Interviewer: This site on an ArsR family transcriptional regulator from Alphaproteobacteria mixes greasy side chains with charged ones. A binder has to cover the former without leaving the latter cut off from both water and partners.

The target sequence is: MSGNVFEGYSDHFDAEVRLVILKALADEPAKAMSDSLIMVVLKEFAVRRSREYLHTQLDWLERQAGAVRLRKAGTAIIAHLTERGQEHLDRDGMIVGIKQPSLPR

The starting minibinder, 70 residues long, is: MSERELEREIRRTQRQIGEVFAEAEPLRAKDAAAGLGSSRDMDRLWEFYLRFMKHVRRLRRLEAEYAALQ

Folding the sequences together gives this model.
């Protein structure tokens, strides 16, 4: 049995959450969302994790993946989809650690 | 749109948001028990998300218009 269920689930789970975040950003007219709105989005996908968890994922998406750029606006964190993040969504180069999007219709 | 019409549309839109959220709850409960995974379930959840966000964006526009009347 792999380490523990939470560890294996967390790795796959994190990759799914990261894809959800990028897809949600891409669907926004401004290609950006506050962390508060992303928390609402994640509830729609049954992701019931803390804001701290979300910040960890956003930090990863910026620093490791280059898929978002983070900006502080007062107490809010605004995530902006980058060109690299859009390329992942378009299947123009996979980012390891983010689930691959479904093929276009 | 008048202030009274905006108030009615805001309440209607809030109700629609709640309805879409509730409609997706059985699928969200299924995913929570099994974990995020199935591409078919994710596609279905994305359909609800698109409907949900359509109403959320409408609500934000209505609230902005309402605030401009104040």
């Amino acid at each position: 049995m792999s380490g523990n269920v939470f560890e294996g689930y967390s790795d796959h789970f994190d990759a799914e959450v990261r894809l959800v975040i990028l897809k949600a950003l891409a669907d926004e007219p401004a290609k950006a969302m506050s962390d508060s709105l992303i928390m609402v989005v994640l509830k729609e996908f049954a992701v019931r994790r803390s804001r701290e968890y979300l910040h960890t994922q956003l930090d990863w998406l910026e620093r490791q993946a280059g898929a978002v750029r983070l900006r502080k606006a007062g107490t809010a964190i605004i995530a902006h989809l980058t060109e690299r993040g859009q390329e992942h969504l378009d299947r123009d180069g996979m980012i390891v650690g983010i689930k691959q999007p479904s093929l276009p219709r | 749109m008048s202030e009274r019409e905006l108030e009615r549309e805001i309440r209607r839109t809030q109700r629609q948001i709640g309805e879409v959220f509730a409609e997706a709850e059985p699928l969200r409960a299924k995913d929570a028990a099994a974990g995020l995974g199935s591409s078919r379930d994710m596609d279905r959840l994305w359909e609800f998300y698109l409907r949900f966000m359509k109403h959320v964006r409408r609500l934000r526009r209505l609230e902005a218009e309402y605030a401009a009347l104040q």

What kind of evidence do we have?

Designer: Both the structures and the binding outcomes are computational estimates, with no measurement behind them. Each round compares one binder edit with the incumbent, the best design so far.

Interviewer: Tyr49, in the binder's second helix, rests against target Ala24, Val41 and Phe45. Should I expect Tyr49Ile to boost binding?

Designer: No, expect a steep decline. The variant has no reliably predicted placement, so its contacts are unknown. A short, branched isoleucine probably cannot span the surface that the tyrosine ring covers.

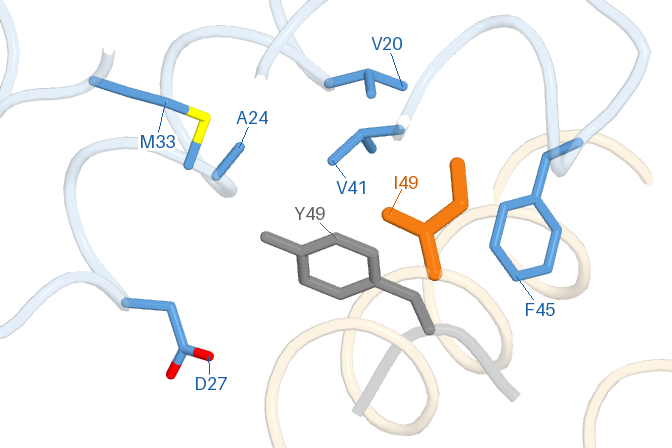
Tyr49Ile is shown near target Ala24, Val41 and Phe45, with the old side chain gray, the new one orange and target residues blue. Dashes in these pictures mark polar contacts in a single prediction; the discussion ignores those that don't recur across predictions.

Interviewer: Phe52, on the same helix, touches target Val40 and Glu44. If the binder carried Phe52Lys, would its binding get stronger?

Designer: Yes, it is predicted to get much stronger, and this becomes the incumbent. Lys52 lies against Glu44 and forms a salt bridge with it. Elsewhere, binder Asp43 gains a hydrogen bond to target Ser102, while binder Glu25 and Arg28 lose their salt bridges and Tyr49 leaves target Ala24. Lysine likely suits this spot because it offers the glutamate both a carbon chain for packing and an opposite charge.

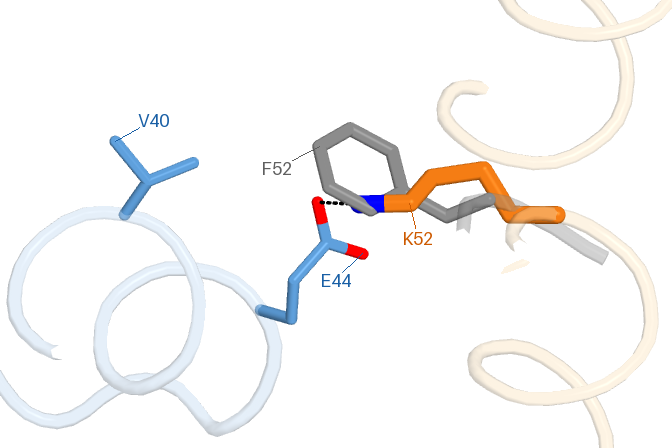
Phe52Lys is shown with target Val40 and Glu44.

Interviewer: Trp46, also in the second helix, meets target Lys23, Ala24 and Phe45. Would you expect Trp46Phe to help the binder engage?

Designer: No, it should hinder engagement, according to the prediction. Phenylalanine reaches the same three residues, while binder Tyr49 trades contact with target Glu44 for Ala24. The smaller ring probably fills the space less completely, even with the same neighbours.

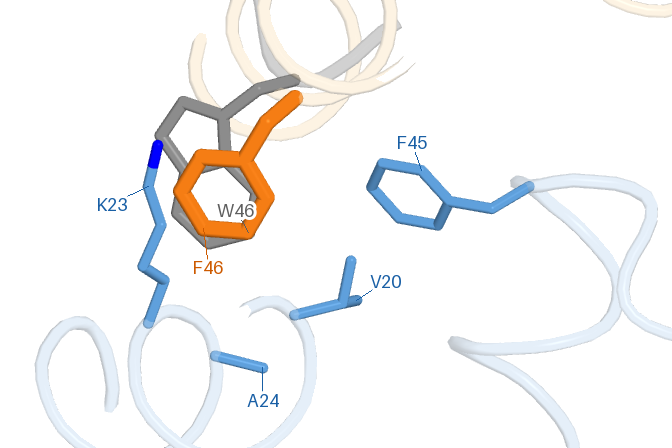
Trp46Phe is shown with target Lys23, Ala24 and Phe45.

Interviewer: In the binder's first helix, Phe21 leans on target Glu44. Should I expect a boost from Phe21Ala?

Designer: No, expect a decline. Alanine makes no consistent target contact, binder Tyr49 loses its contact with Glu44, and binder Arg28 ends up near the similarly charged target Arg48. The ring may help keep this part of the interface seated.

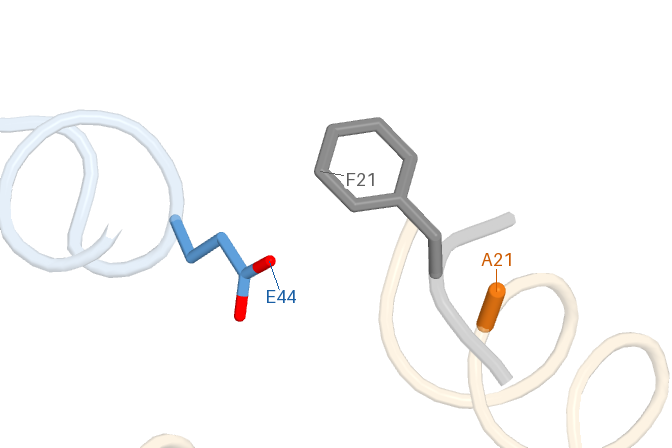
Phe21Ala is shown beside target Glu44.

Interviewer: Leu50, in the second helix, only grazes target Asp27. If the binder carried Leu50Arg, would it bind more strongly?

Designer: No, predicted binding weakens instead, despite a few added contacts elsewhere. The arginine lands near target Lys23, so repulsion between positive charges is a plausible cause. A nearby acid is only part of a position's electrostatic surroundings.

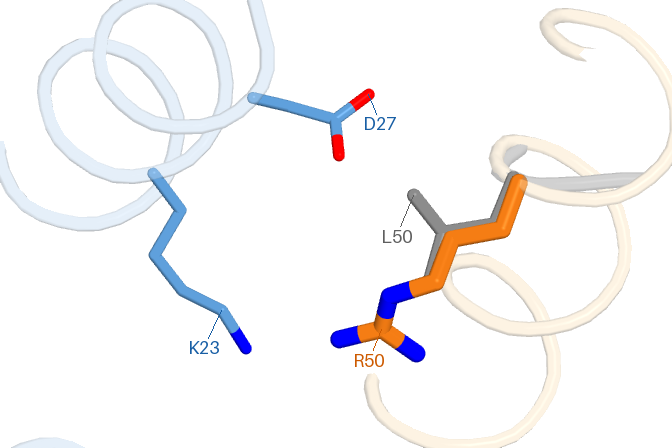
Leu50Arg is shown with target Lys23 and Asp27.

Interviewer: Gly37, in the binder's loop, hardly reaches target Glu16. Would you expect Gly37Asn to help?

Designer: No, modelled engagement seems unaffected, so the incumbent stays. Asparagine forms a hydrogen bond to the backbone of target Phe45, and binder Ser39 gains bonds to target Glu16 and Lys99. These may merely repay the cost of giving up hydrogen bonds to water.

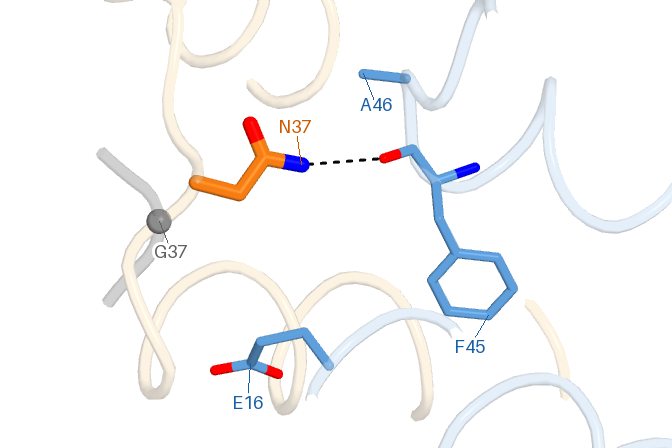
Gly37Asn is shown with target Glu16, Phe45 and Ala46.

Interviewer: Back to binder Trp46, against target Lys23, Ala24 and Phe45. Should I expect Trp46Leu to boost binding?

Designer: No, expect a large drop, with no trustworthy arrangement of the complex to inspect. Taken with the phenylalanine variant, this suggests that the position needs a broad aromatic surface: one ring costs something, and no ring costs much more.

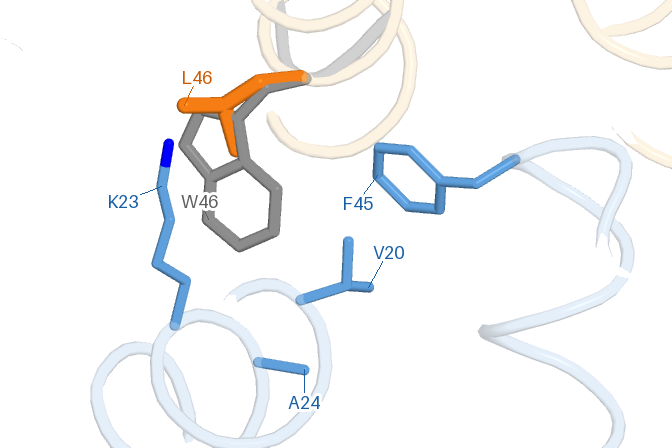
Trp46Leu is laid onto the earlier design's pose, near target Lys23, Ala24 and Phe45.

Interviewer: Met53, in the second helix, brushes target Asp27 and Glu28. With Met53Tyr, would binding get stronger?

Designer: No, it is predicted to weaken greatly. The binder sits differently, with Tyr53 against target Val41, Glu44 and Phe45, the patch that binder Tyr49 occupies in the incumbent. The new ring may favor a competing, poorer arrangement.

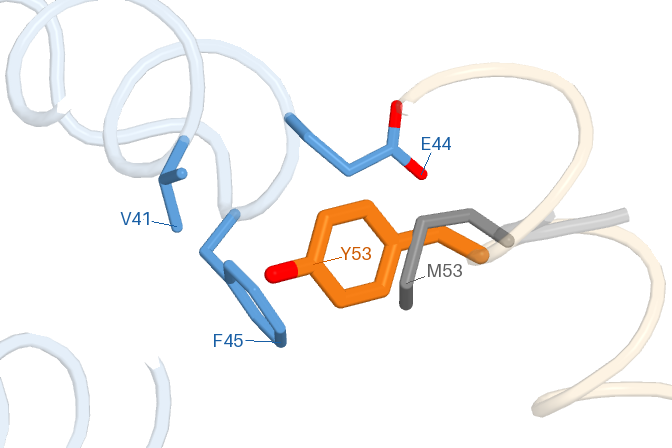
Met53Tyr is shown with target Val41, Glu44 and Phe45, the old binder laid onto the new pose.

Interviewer: So the incumbent's Tyr49 covers target Val41, Glu44 and Phe45. Would you expect Tyr49Arg to help engagement?

Designer: No, I expect it to hinder. Arginine keeps all three contacts and adds a salt bridge to Glu44, but that apparently cannot make up for the ring. Its length may let it cover ground that isoleucine cannot, though neither matches tyrosine.

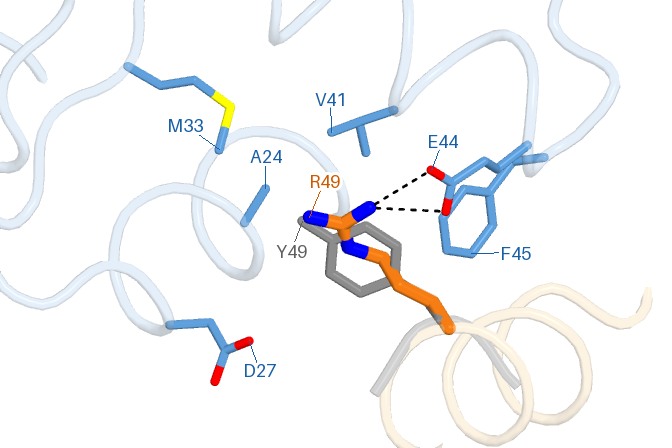
Tyr49Arg is shown with target Val41, Glu44 and Phe45.

Interviewer: Take the loop's Gly37 again, with its faint contact to target Glu16. Should I expect Gly37Pro to boost binding?

Designer: Yes, a boost is predicted, and the incumbent becomes Phe52Lys+Gly37Pro. Proline settles against target Phe13. Binder Ser39 and Met42 gain contacts with target Glu16, although binder Phe21 loses its contact with target Glu44. The Ser39 hydrogen bond also appears with asparagine here, so the likelier explanation is proline's nonpolar packing, perhaps with a stiffer loop.

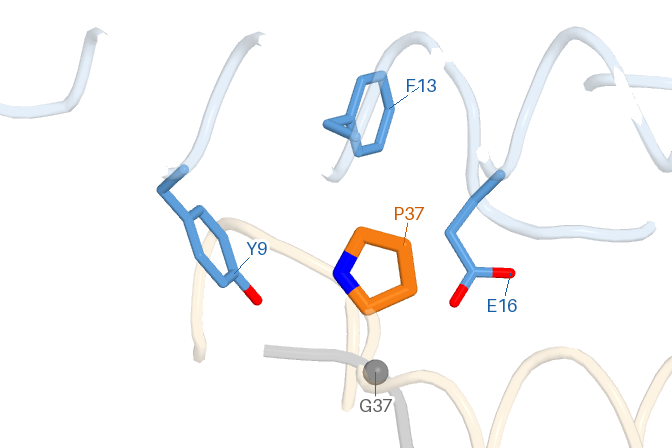
Gly37Pro is shown with target Tyr9, Phe13 and Glu16.

Interviewer: Binder Leu50 still just skims target Asp27. If the binder carried Leu50Lys, would binding strengthen?

Designer: No, the computed binding is weaker. Lysine lies against Asp27 without forming a salt bridge, and binder Met42 loses target Glu16. Both positive replacements fare worse than leucine, which suggests that this environment does not reward that charge.

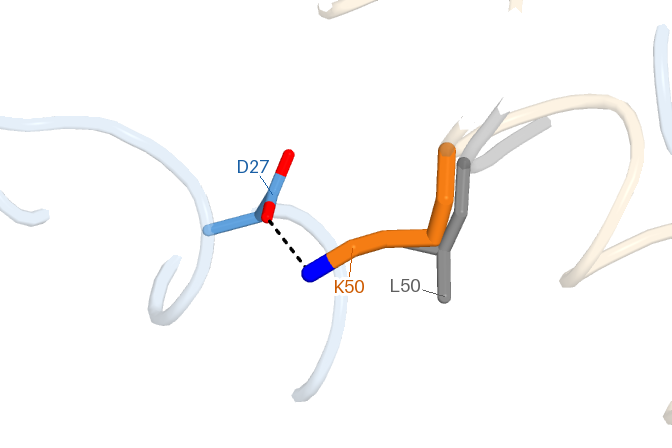
Leu50Lys is shown beside target Asp27.

Interviewer: The binder's Leu45, in its second helix, sits against the target's Phe45. Would you expect Leu45Glu to help?

Designer: No, it is expected to hinder engagement severely. Glutamate still touches Phe45, but binder Arg28, Leu36 and Ser39 lose contacts with target Glu44, Phe13 and Glu16, respectively. Pressing a carboxylate against a nonpolar ring probably strips away its water with nothing in return.

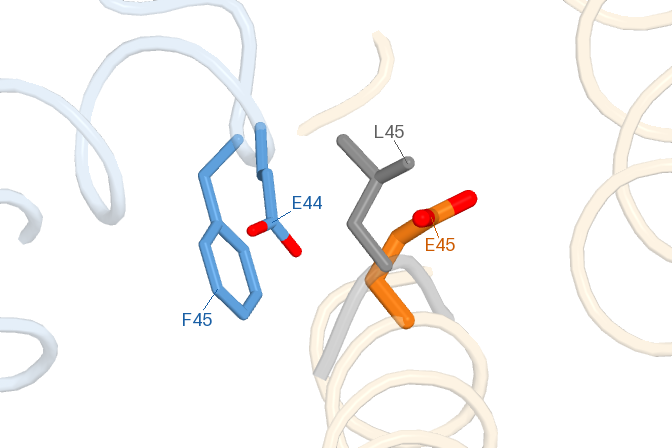
Leu45Glu is shown with target Glu44 and Phe45.

Interviewer: Asp31, in the first helix, makes only marginal contact with target Ala46. Should I expect a boost from Asp31Val?

Designer: Yes, expect a boost, and this edit joins the incumbent. Valine nestles against Ala46, and the backbone of binder Pro37 gains a hydrogen bond to target His12. A small hydrophobic side chain is probably a better neighbour for alanine's methyl group than an acid is.

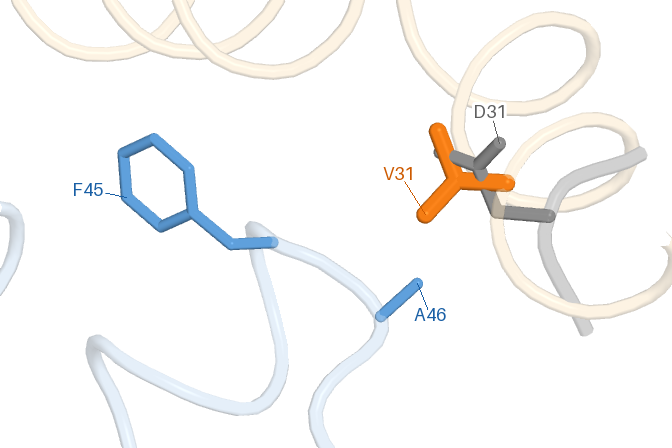
Asp31Val is shown with target Phe45 and Ala46.

Interviewer: Return to binder Leu45 on target Phe45. If the binder carried Leu45Tyr, would it hold more tightly?

Designer: No, predicted binding weakens sharply. Tyrosine touches more of the target, namely Glu44, Phe45 and Ala46, but binder Leu36 and Pro37 both lose their contacts with target His12. Its bulk may disturb how the loop sits. Alongside the glutamate result, this points to a need for both modest size and nonpolar character.

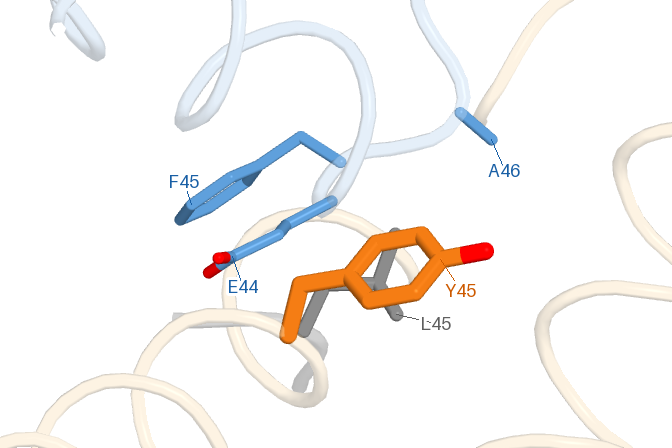
Leu45Tyr is shown with target Glu44, Phe45 and Ala46.

Interviewer: Ala32, in the first helix, scarcely meets target Ala46. Would you expect Ala32Trp to help the binder engage?

Designer: No, engagement looks about the same in the prediction, and alanine stays. Tryptophan lies against target Arg48. Aromatic rings can pair well with arginine, but this contact may be too peripheral to matter.

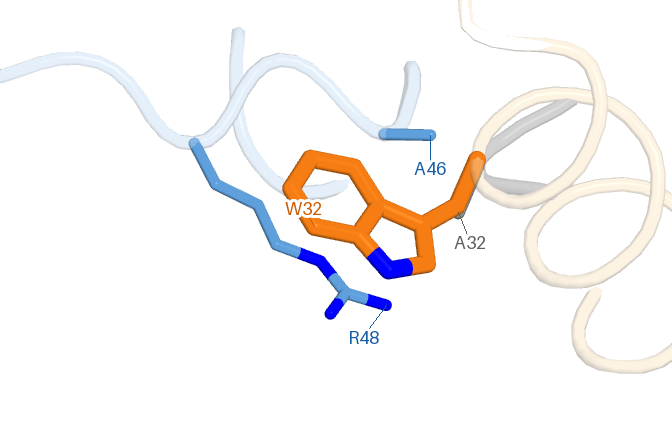
Ala32Trp is shown with target Ala46 and Arg48.

Interviewer: Met42, in the second helix, contacts target Phe45. Should I expect Met42Phe to boost binding?

Designer: No, expect no real change, so methionine remains. The ring reaches target Glu16, Phe45 and Val47, while binder Leu36 and Pro37 let go of target His12. The gains and losses may cancel. Since Leu45Tyr loses those same loop contacts, their loss alone is unlikely to explain that variant's large decline.

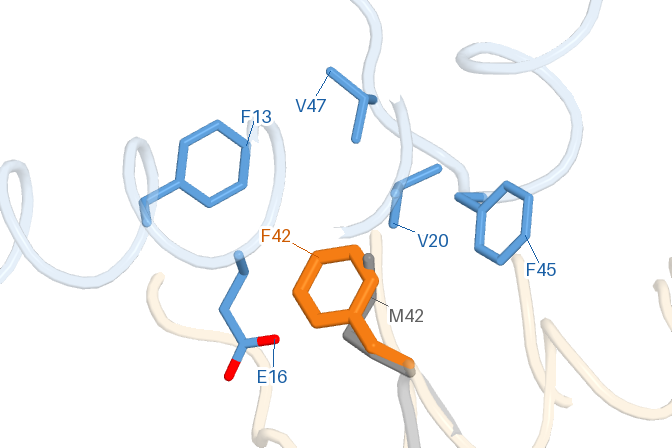
Met42Phe is shown with target Glu16, Phe45 and Val47.

Interviewer: Leu36, in the loop, lies across target Tyr9, His12 and Phe13. With Leu36Arg, would binding get stronger?

Designer: No, modelled binding stays about the same, and the incumbent holds. Arginine touches His12 and forms a hydrogen bond to it, but gives up the other two rings. It looks like an even trade of nonpolar packing for a polar interaction.

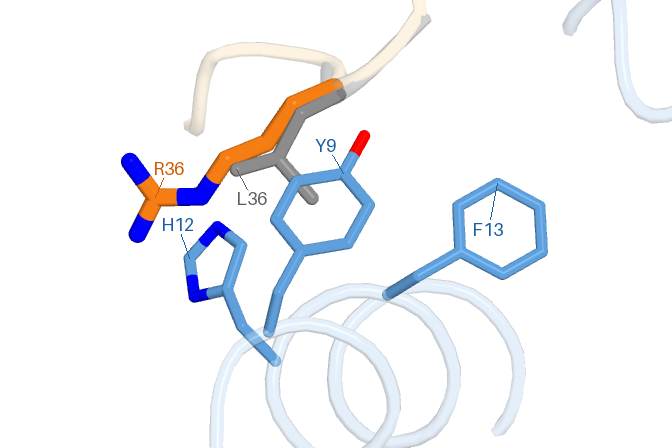
Leu36Arg is shown with target Tyr9, His12 and Phe13.

Interviewer: Its loop neighbour Gly35 is just within reach of target Phe13. Would you expect Gly35Tyr to help?

Designer: No, predicted engagement seems unaffected, so glycine is kept. The new ring rests on target Tyr9, and the contacts do not explain why that brings no benefit.

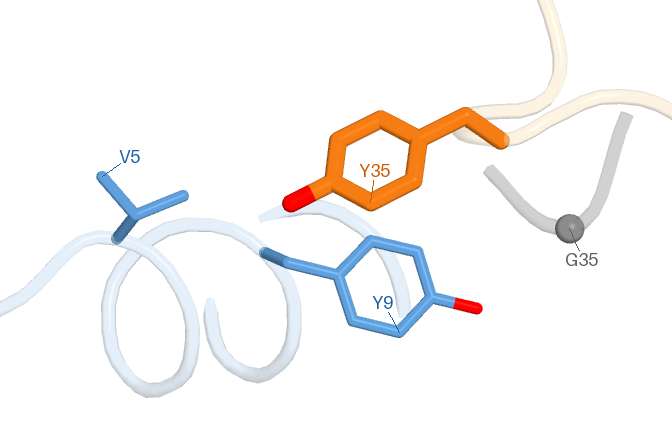
Gly35Tyr is shown with target Val5 and Tyr9.

Interviewer: Which design ranks highest overall?

Designer: The one carrying Asp31Val+Gly37Pro+Phe52Lys. It is predicted to bind far better than the start, and its interface is modelled with confidence.

Its sequence is: MSERELEREIRRTQRQIGEVFAEAEPLRAKVAAAGLPSSRDMDRLWEFYLRKMKHVRRLRRLEAEYAALQ

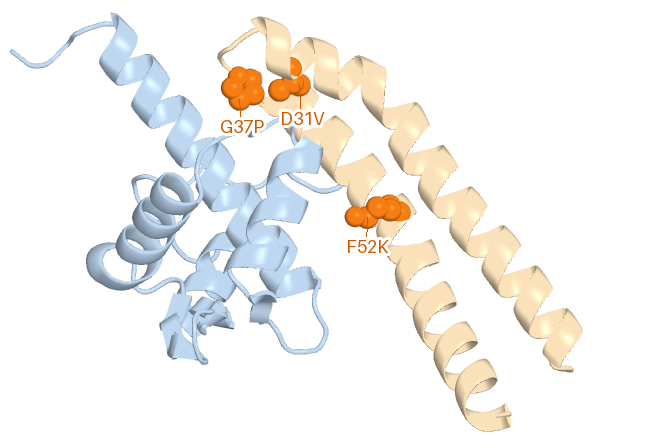
The whole final complex is shown with the target pale blue, the binder pale orange and the side chains of Asp31Val+Gly37Pro+Phe52Lys as orange spheres.

Interviewer: What does this target want from a binder?

Designer: The predictions favor a fitted hydrophobic cluster around target Phe45, supplied by the binder's second helix. That means a broad aromatic at Trp46, a ring with reach at Tyr49 and a moderately sized nonpolar side chain at Leu45. Binder position 42 accepts either methionine or phenylalanine.

Around that core, they favor binder Lys52 pairing with target Glu44, with the binder's Phe21 ring kept alongside. Compact nonpolar residues suit the other contacts, with binder Val31 on target Ala46 and binder Pro37 on target Phe13. Binder Ser39, Asp43 and Arg57 provide polar links to target Glu16, Ser102 and Asp27, though no edit tests them directly.

On the binder, the predictions argue against giving up ring surface at 21, 46 or 49, placing an acid or a bulky ring at 45, adding positive charge at 50, or putting tyrosine at 53. Larger side chains at 32, 35 and 36 bring no predicted gain. They favor matching each side chain's size and chemistry to its patch over simply touching more of the target.